Client: The target is a bacterial acylphosphatase.

Target sequence: MKRKLAARVSGRVQGVGYRYFARETAVMLGLGGFARNLPGGDVEVEAEGERESLERLLEALRKGPPASRVSGVEAEWSEPEGGNAAGAGFRILF

Starting minibinder: MTVFEEFRRVQERVLRRNPGIPERIRRRYRRSVREVRRLRRAGRDAEAAAAGFAFAAAFQLMFPRAAASRAYARLLRRLLEAARGA

Consultant: Every structure and outcome here is a computed prediction, untested by experiment.

Client: The first candidate is L80R, in helix 4, where the binder's Leu80 rests against target Val16. How does it fare?

Consultant: It scores level with the start, which stays the best design so far. Arg80 lies against target Ala67 instead, and other contacts shift, perhaps offsetting the loss of Val16.

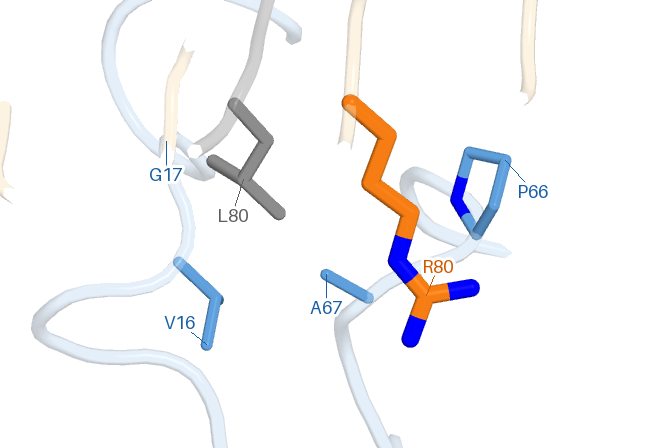
L80R near target Val16 and Ala67, with the old side chain gray, the new one orange and target residues blue. Only one of the repeated predictions is pictured each time, with dashes for its possible hydrogen bonds; the text counts only contacts that most of the models share.

Client: What about R24K, in helix 2? The binder's Arg24 only grazes target Met28.

Consultant: Predicted binding is essentially unchanged, so arginine stays. Lys24 keeps the positive charge and forms a hydrogen bond to the backbone of target Met28, which apparently adds little.

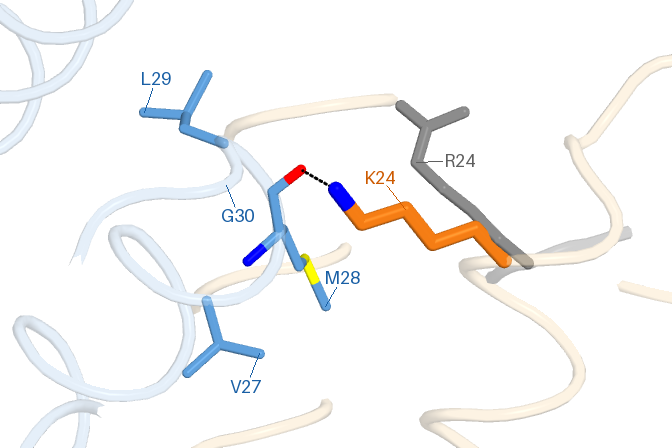
R24K beside target Val27, Met28 and Leu29.

Client: And A58G? Ala58, in binder helix 3, nestles against target Glu24, Thr25 and Met28.

Consultant: It underperforms the start in silico, and no reliable bound arrangement emerges. Glycine probably costs both a well-fitted methyl group and some helix stability.

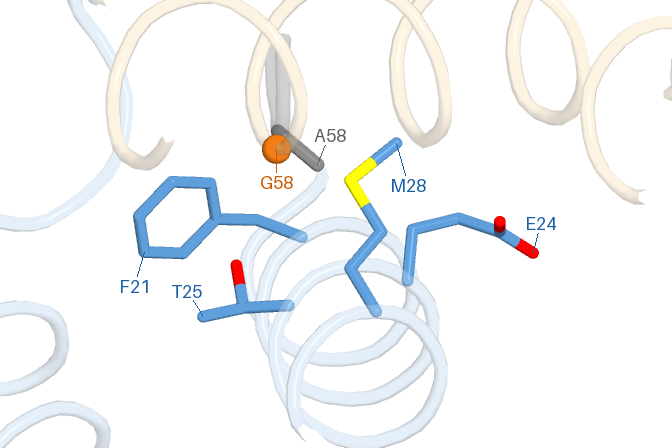
A58G among target Glu24, Thr25 and Met28.

Client: Next door, the binder's Ala57 lightly touches target Phe21, Pro65 and Pro66. What does A57L do?

Consultant: It is predicted to diminish binding. The binder's placement becomes uncertain, but leucine may be too bulky for the space beside those rings, despite being hydrophobic like them.

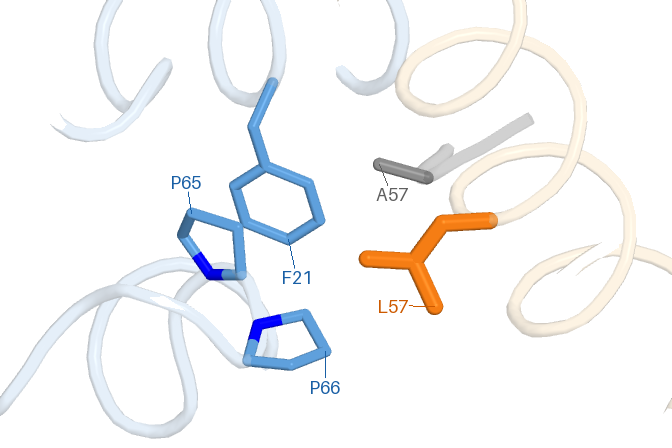
A57L facing target Phe21, Pro65 and Pro66.

Client: How about F59L, also in helix 3? Phe59 just brushes target Met28.

Consultant: The candidate ties with the start and is set aside. Leu59 brushes the same methionine, suggesting that the aromatic ring matters little here.

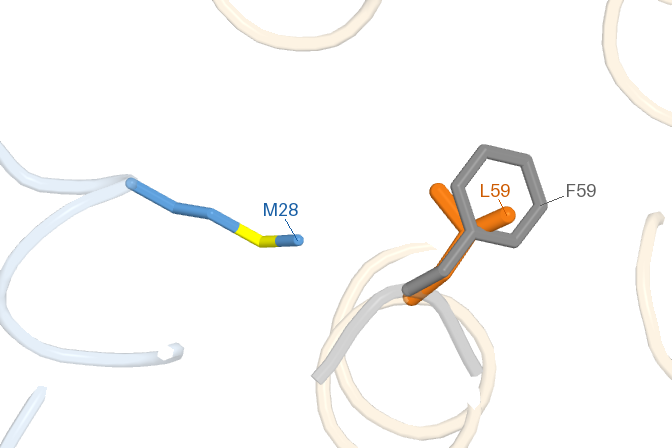
F59L near target Met28.

Client: What if A57S replaces the alanine that skims target Phe21, Pro65 and Pro66?

Consultant: It scores about the same, so alanine remains. Ser57 keeps those light contacts, probably because it is nearly as small.

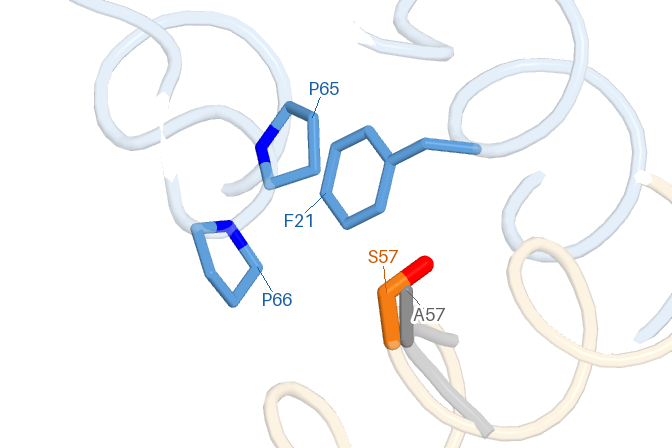
A57S beside target Phe21, Pro65 and Pro66.

Client: And A57R, at that same alanine by the target's phenylalanine and prolines?

Consultant: That is expected to be a much weaker binder than the start, with no dependable placement. A long, charged side chain likely fits poorly into this tight, nonpolar spot.

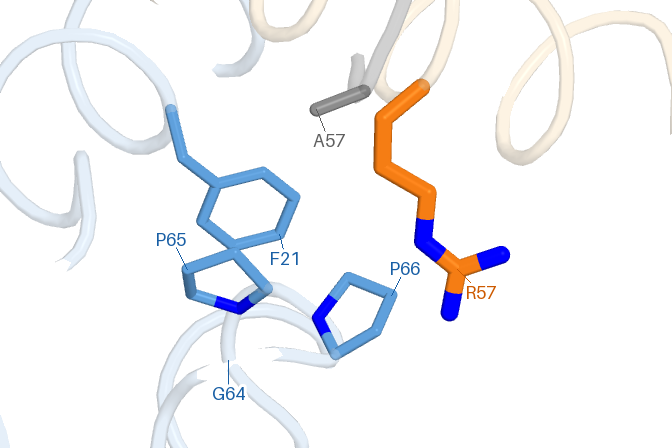
A57R near target Phe21, Gly64, Pro65 and Pro66.

Client: In helix 2, the binder's Arg28 forms a salt bridge with target Glu24 and leans on target Val27. What happens with R28L?

Consultant: Predicted binding holds steady, and arginine is retained. Leu28 loses the salt bridge but lies against target Val27 and Met28, so hydrophobic contact may make up the difference.

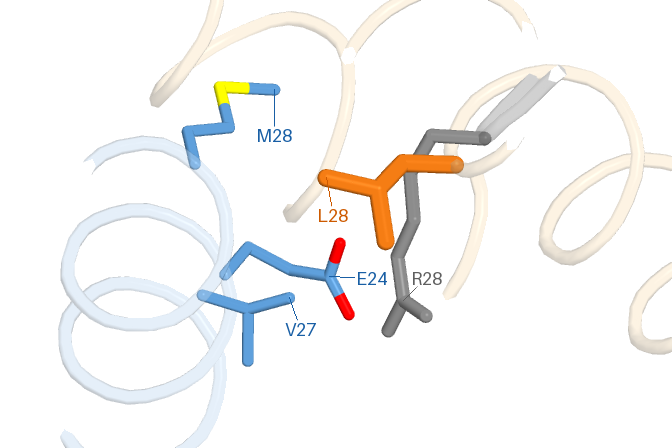
R28L beside target Glu24, Val27 and Met28.

Client: What does A57E do to the binder, given Ala57's light contact with target Phe21, Pro65 and Pro66?

Consultant: It scores far below the start, and the complex cannot be modelled with confidence. The pattern at this position suggests that bulk is costly, and bulk with either charge more so.

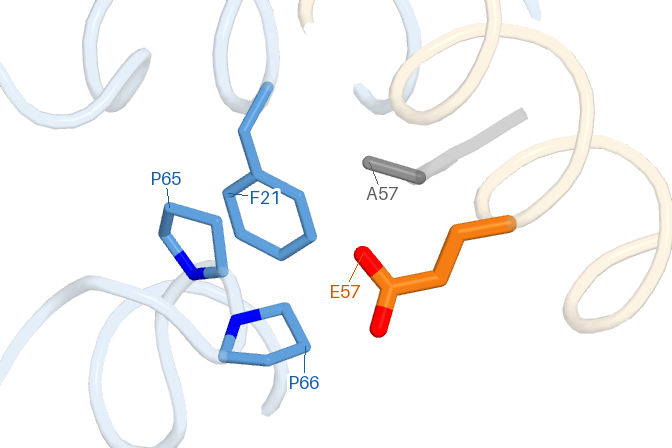
A57E facing target Phe21, Pro65 and Pro66.

Client: How about R24N, replacing the helix 2 arginine that grazes target Met28?

Consultant: It outperforms the start in silico and becomes the best design so far. Asn24 also only grazes that methionine, so the contacts do not explain the gain.

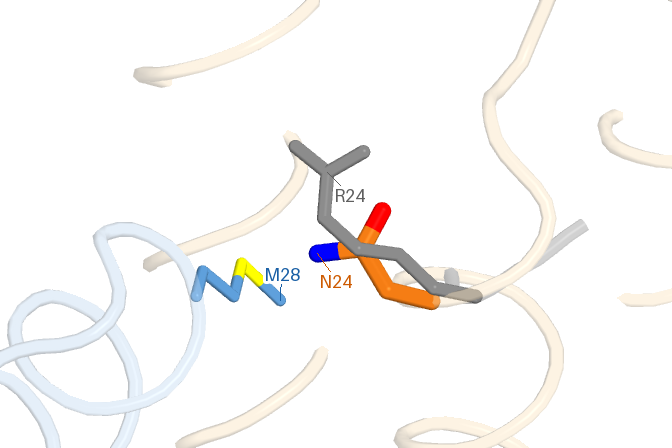
R24N near target Met28.

Client: With Asn24 in place, what about A54N? Ala54, in binder helix 3, sits against target Tyr20 and Glu24.

Consultant: The change is predicted to diminish binding sharply and is dropped. No trustworthy arrangement emerges; the helices probably approach too closely here to admit asparagine.

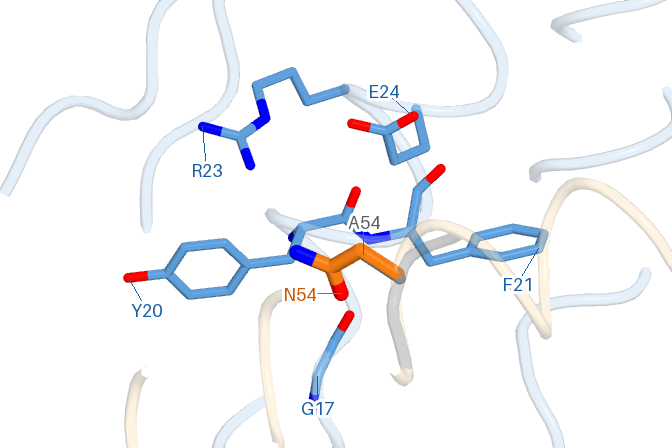
A54N laid onto the earlier design's pose, near target Tyr20, Phe21 and Glu24.

Client: And N24E, where the binder's asparagine brushes target Met28?

Consultant: It scores below the best design so far. The new glutamate makes only faint contact with target Val27. Its negative charge may be unwelcome, though no specific repulsion shows up.

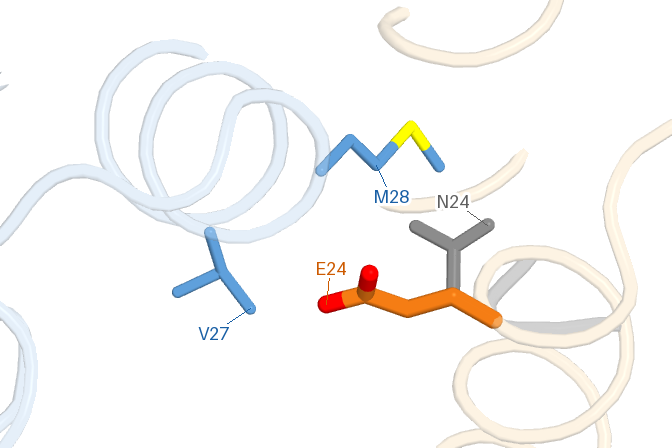
N24E beside target Val27 and Met28.

Client: The binder's Ile25, in helix 2, presses on target Met28. How does I25M fare?

Consultant: It is expected to be a weaker binder. Met25 still meets that methionine, and binder Ala50 gains contact with target Tyr20, so no lost contact explains it. The branched, stiffer isoleucine may simply fit better.

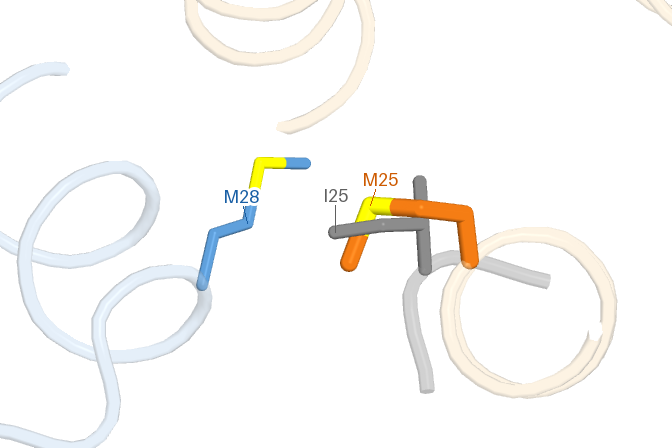
I25M against target Met28.

Client: What about N24W, at the binder asparagine that lightly touches target Met28?

Consultant: In silico it underperforms the best design so far, so asparagine stays. Its binding geometry is uncertain; the large ring may be hard to accommodate at this edge.

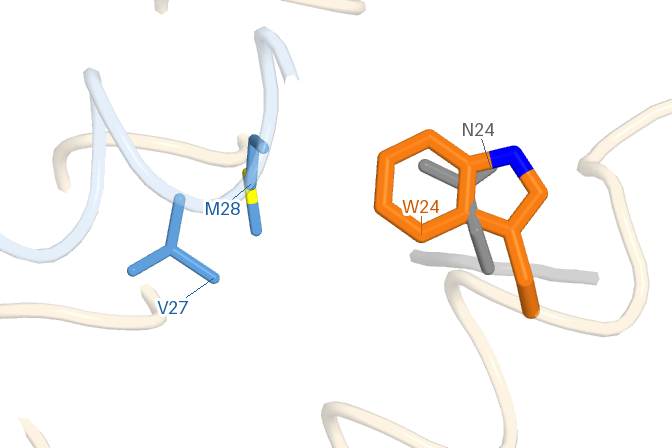
N24W near target Val27 and Met28.

Client: And I25D, at the isoleucine resting on target Met28?

Consultant: That candidate scores far below the best design so far and cannot be placed reliably. Aspartate likely removes hydrophobic cover from the methionine and puts a charge against it.

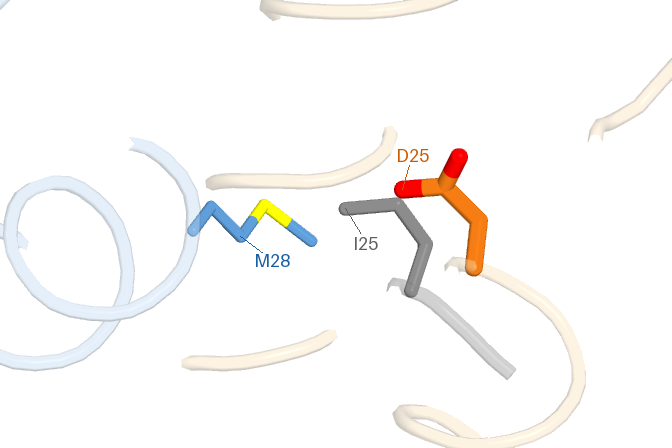
I25D beside target Met28.

Client: In the binder's C-terminal tail, Arg84 forms a hydrogen bond to the backbone of target Gly15. What does R84K do?

Consultant: It makes no appreciable difference to predicted binding and is not kept. Lys84 has no lasting contact with the target, which suggests that the hydrogen bond contributes little.

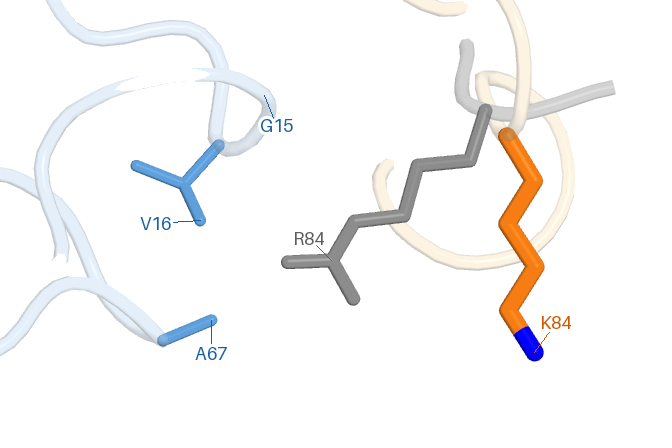
R84K near target Gly15, Val16 and Ala67.

Client: At the tip of that tail, Ala86 has no consistent contact with the target. How about A86L?

Consultant: It is predicted to boost binding greatly and joins Asn24 in the best design so far. Leu86 lightly touches target Gly15, Val16, Gly17, Arg19 and Tyr20, while binder Ala50 and Phe53 gain contact with target Tyr20 and Gly17, respectively. The larger hydrophobic side chain may settle the tail and help seat helix 3.

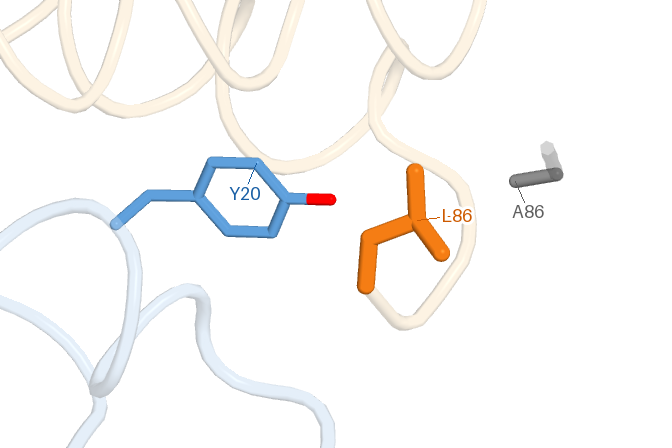
A86L near target Tyr20, with the old binder laid onto the new pose.

Client: In that design, the binder's Ala54 rests on target Tyr20. What happens with A54G?

Consultant: It scores above the best design so far and is kept. Gly54 just touches target Tyr20, Phe21 and Glu24, and the backbone of binder Leu86 gains a hydrogen bond to target Arg19. There are possible costs: binder Ala57 loses its packing against target Phe21, and binder Arg28 and Glu35 come near like charges on target Arg23 and Glu24, respectively. Removing the methyl group may let the helices sit closer, which would also fit asparagine's poor showing here.

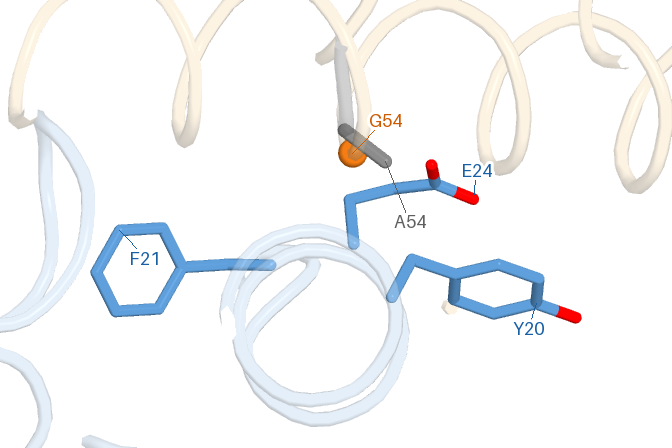
A54G facing target Tyr20, Phe21 and Glu24.

Client: Which design is best overall?

Consultant: The one carrying R24N+A54G+A86L. It is expected to be a much stronger binder than the start, and its interface is modelled with confidence.

Its sequence is: MTVFEEFRRVQERVLRRNPGIPENIRRRYRRSVREVRRLRRAGRDAEAAAAGFGFAAAFQLMFPRAAASRAYARLLRRLLEAARGL

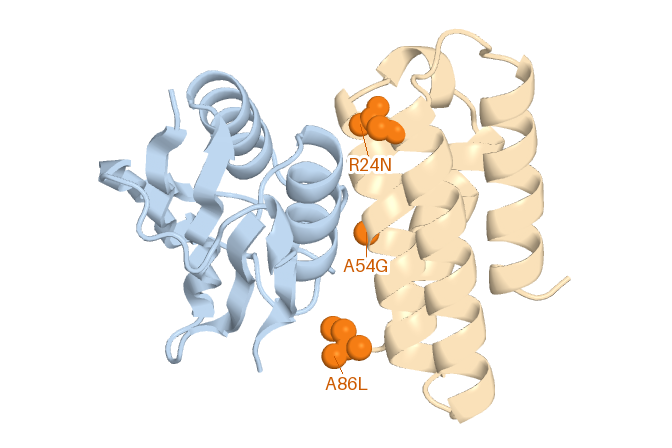
The whole final complex, with the target pale blue, the binder pale orange and side chains that differ from the start as orange spheres.

Client: So what does this target want from a binder?

Consultant: The predictions favor a close, largely hydrophobic fit. Binder Ile25, Phe55, Ala58 and Met62 surround target Met28. Binder Phe53 covers target Gly17 and Pro65, while binder Leu61 meets target Phe21, Ala60 and Lys63. Of these binder positions, only 25 and 58 are probed by changes, and they prefer isoleucine and alanine. Binder Arg28 and Glu35 form salt bridges with target Glu24 and Arg23, although leucine serves about as well at 28.

Elsewhere on the binder, the predictions favor very small residues where helix 3 meets the target, with glycine at 54 and alanine or serine at 57, along with asparagine at 24 and leucine at 86. Positions 59, 80 and 84 tolerate the changes tried. They disfavor bulky or charged residues at 57, asparagine at 54, glycine at 58, methionine or especially aspartate at 25, and glutamate or tryptophan in place of Asn24.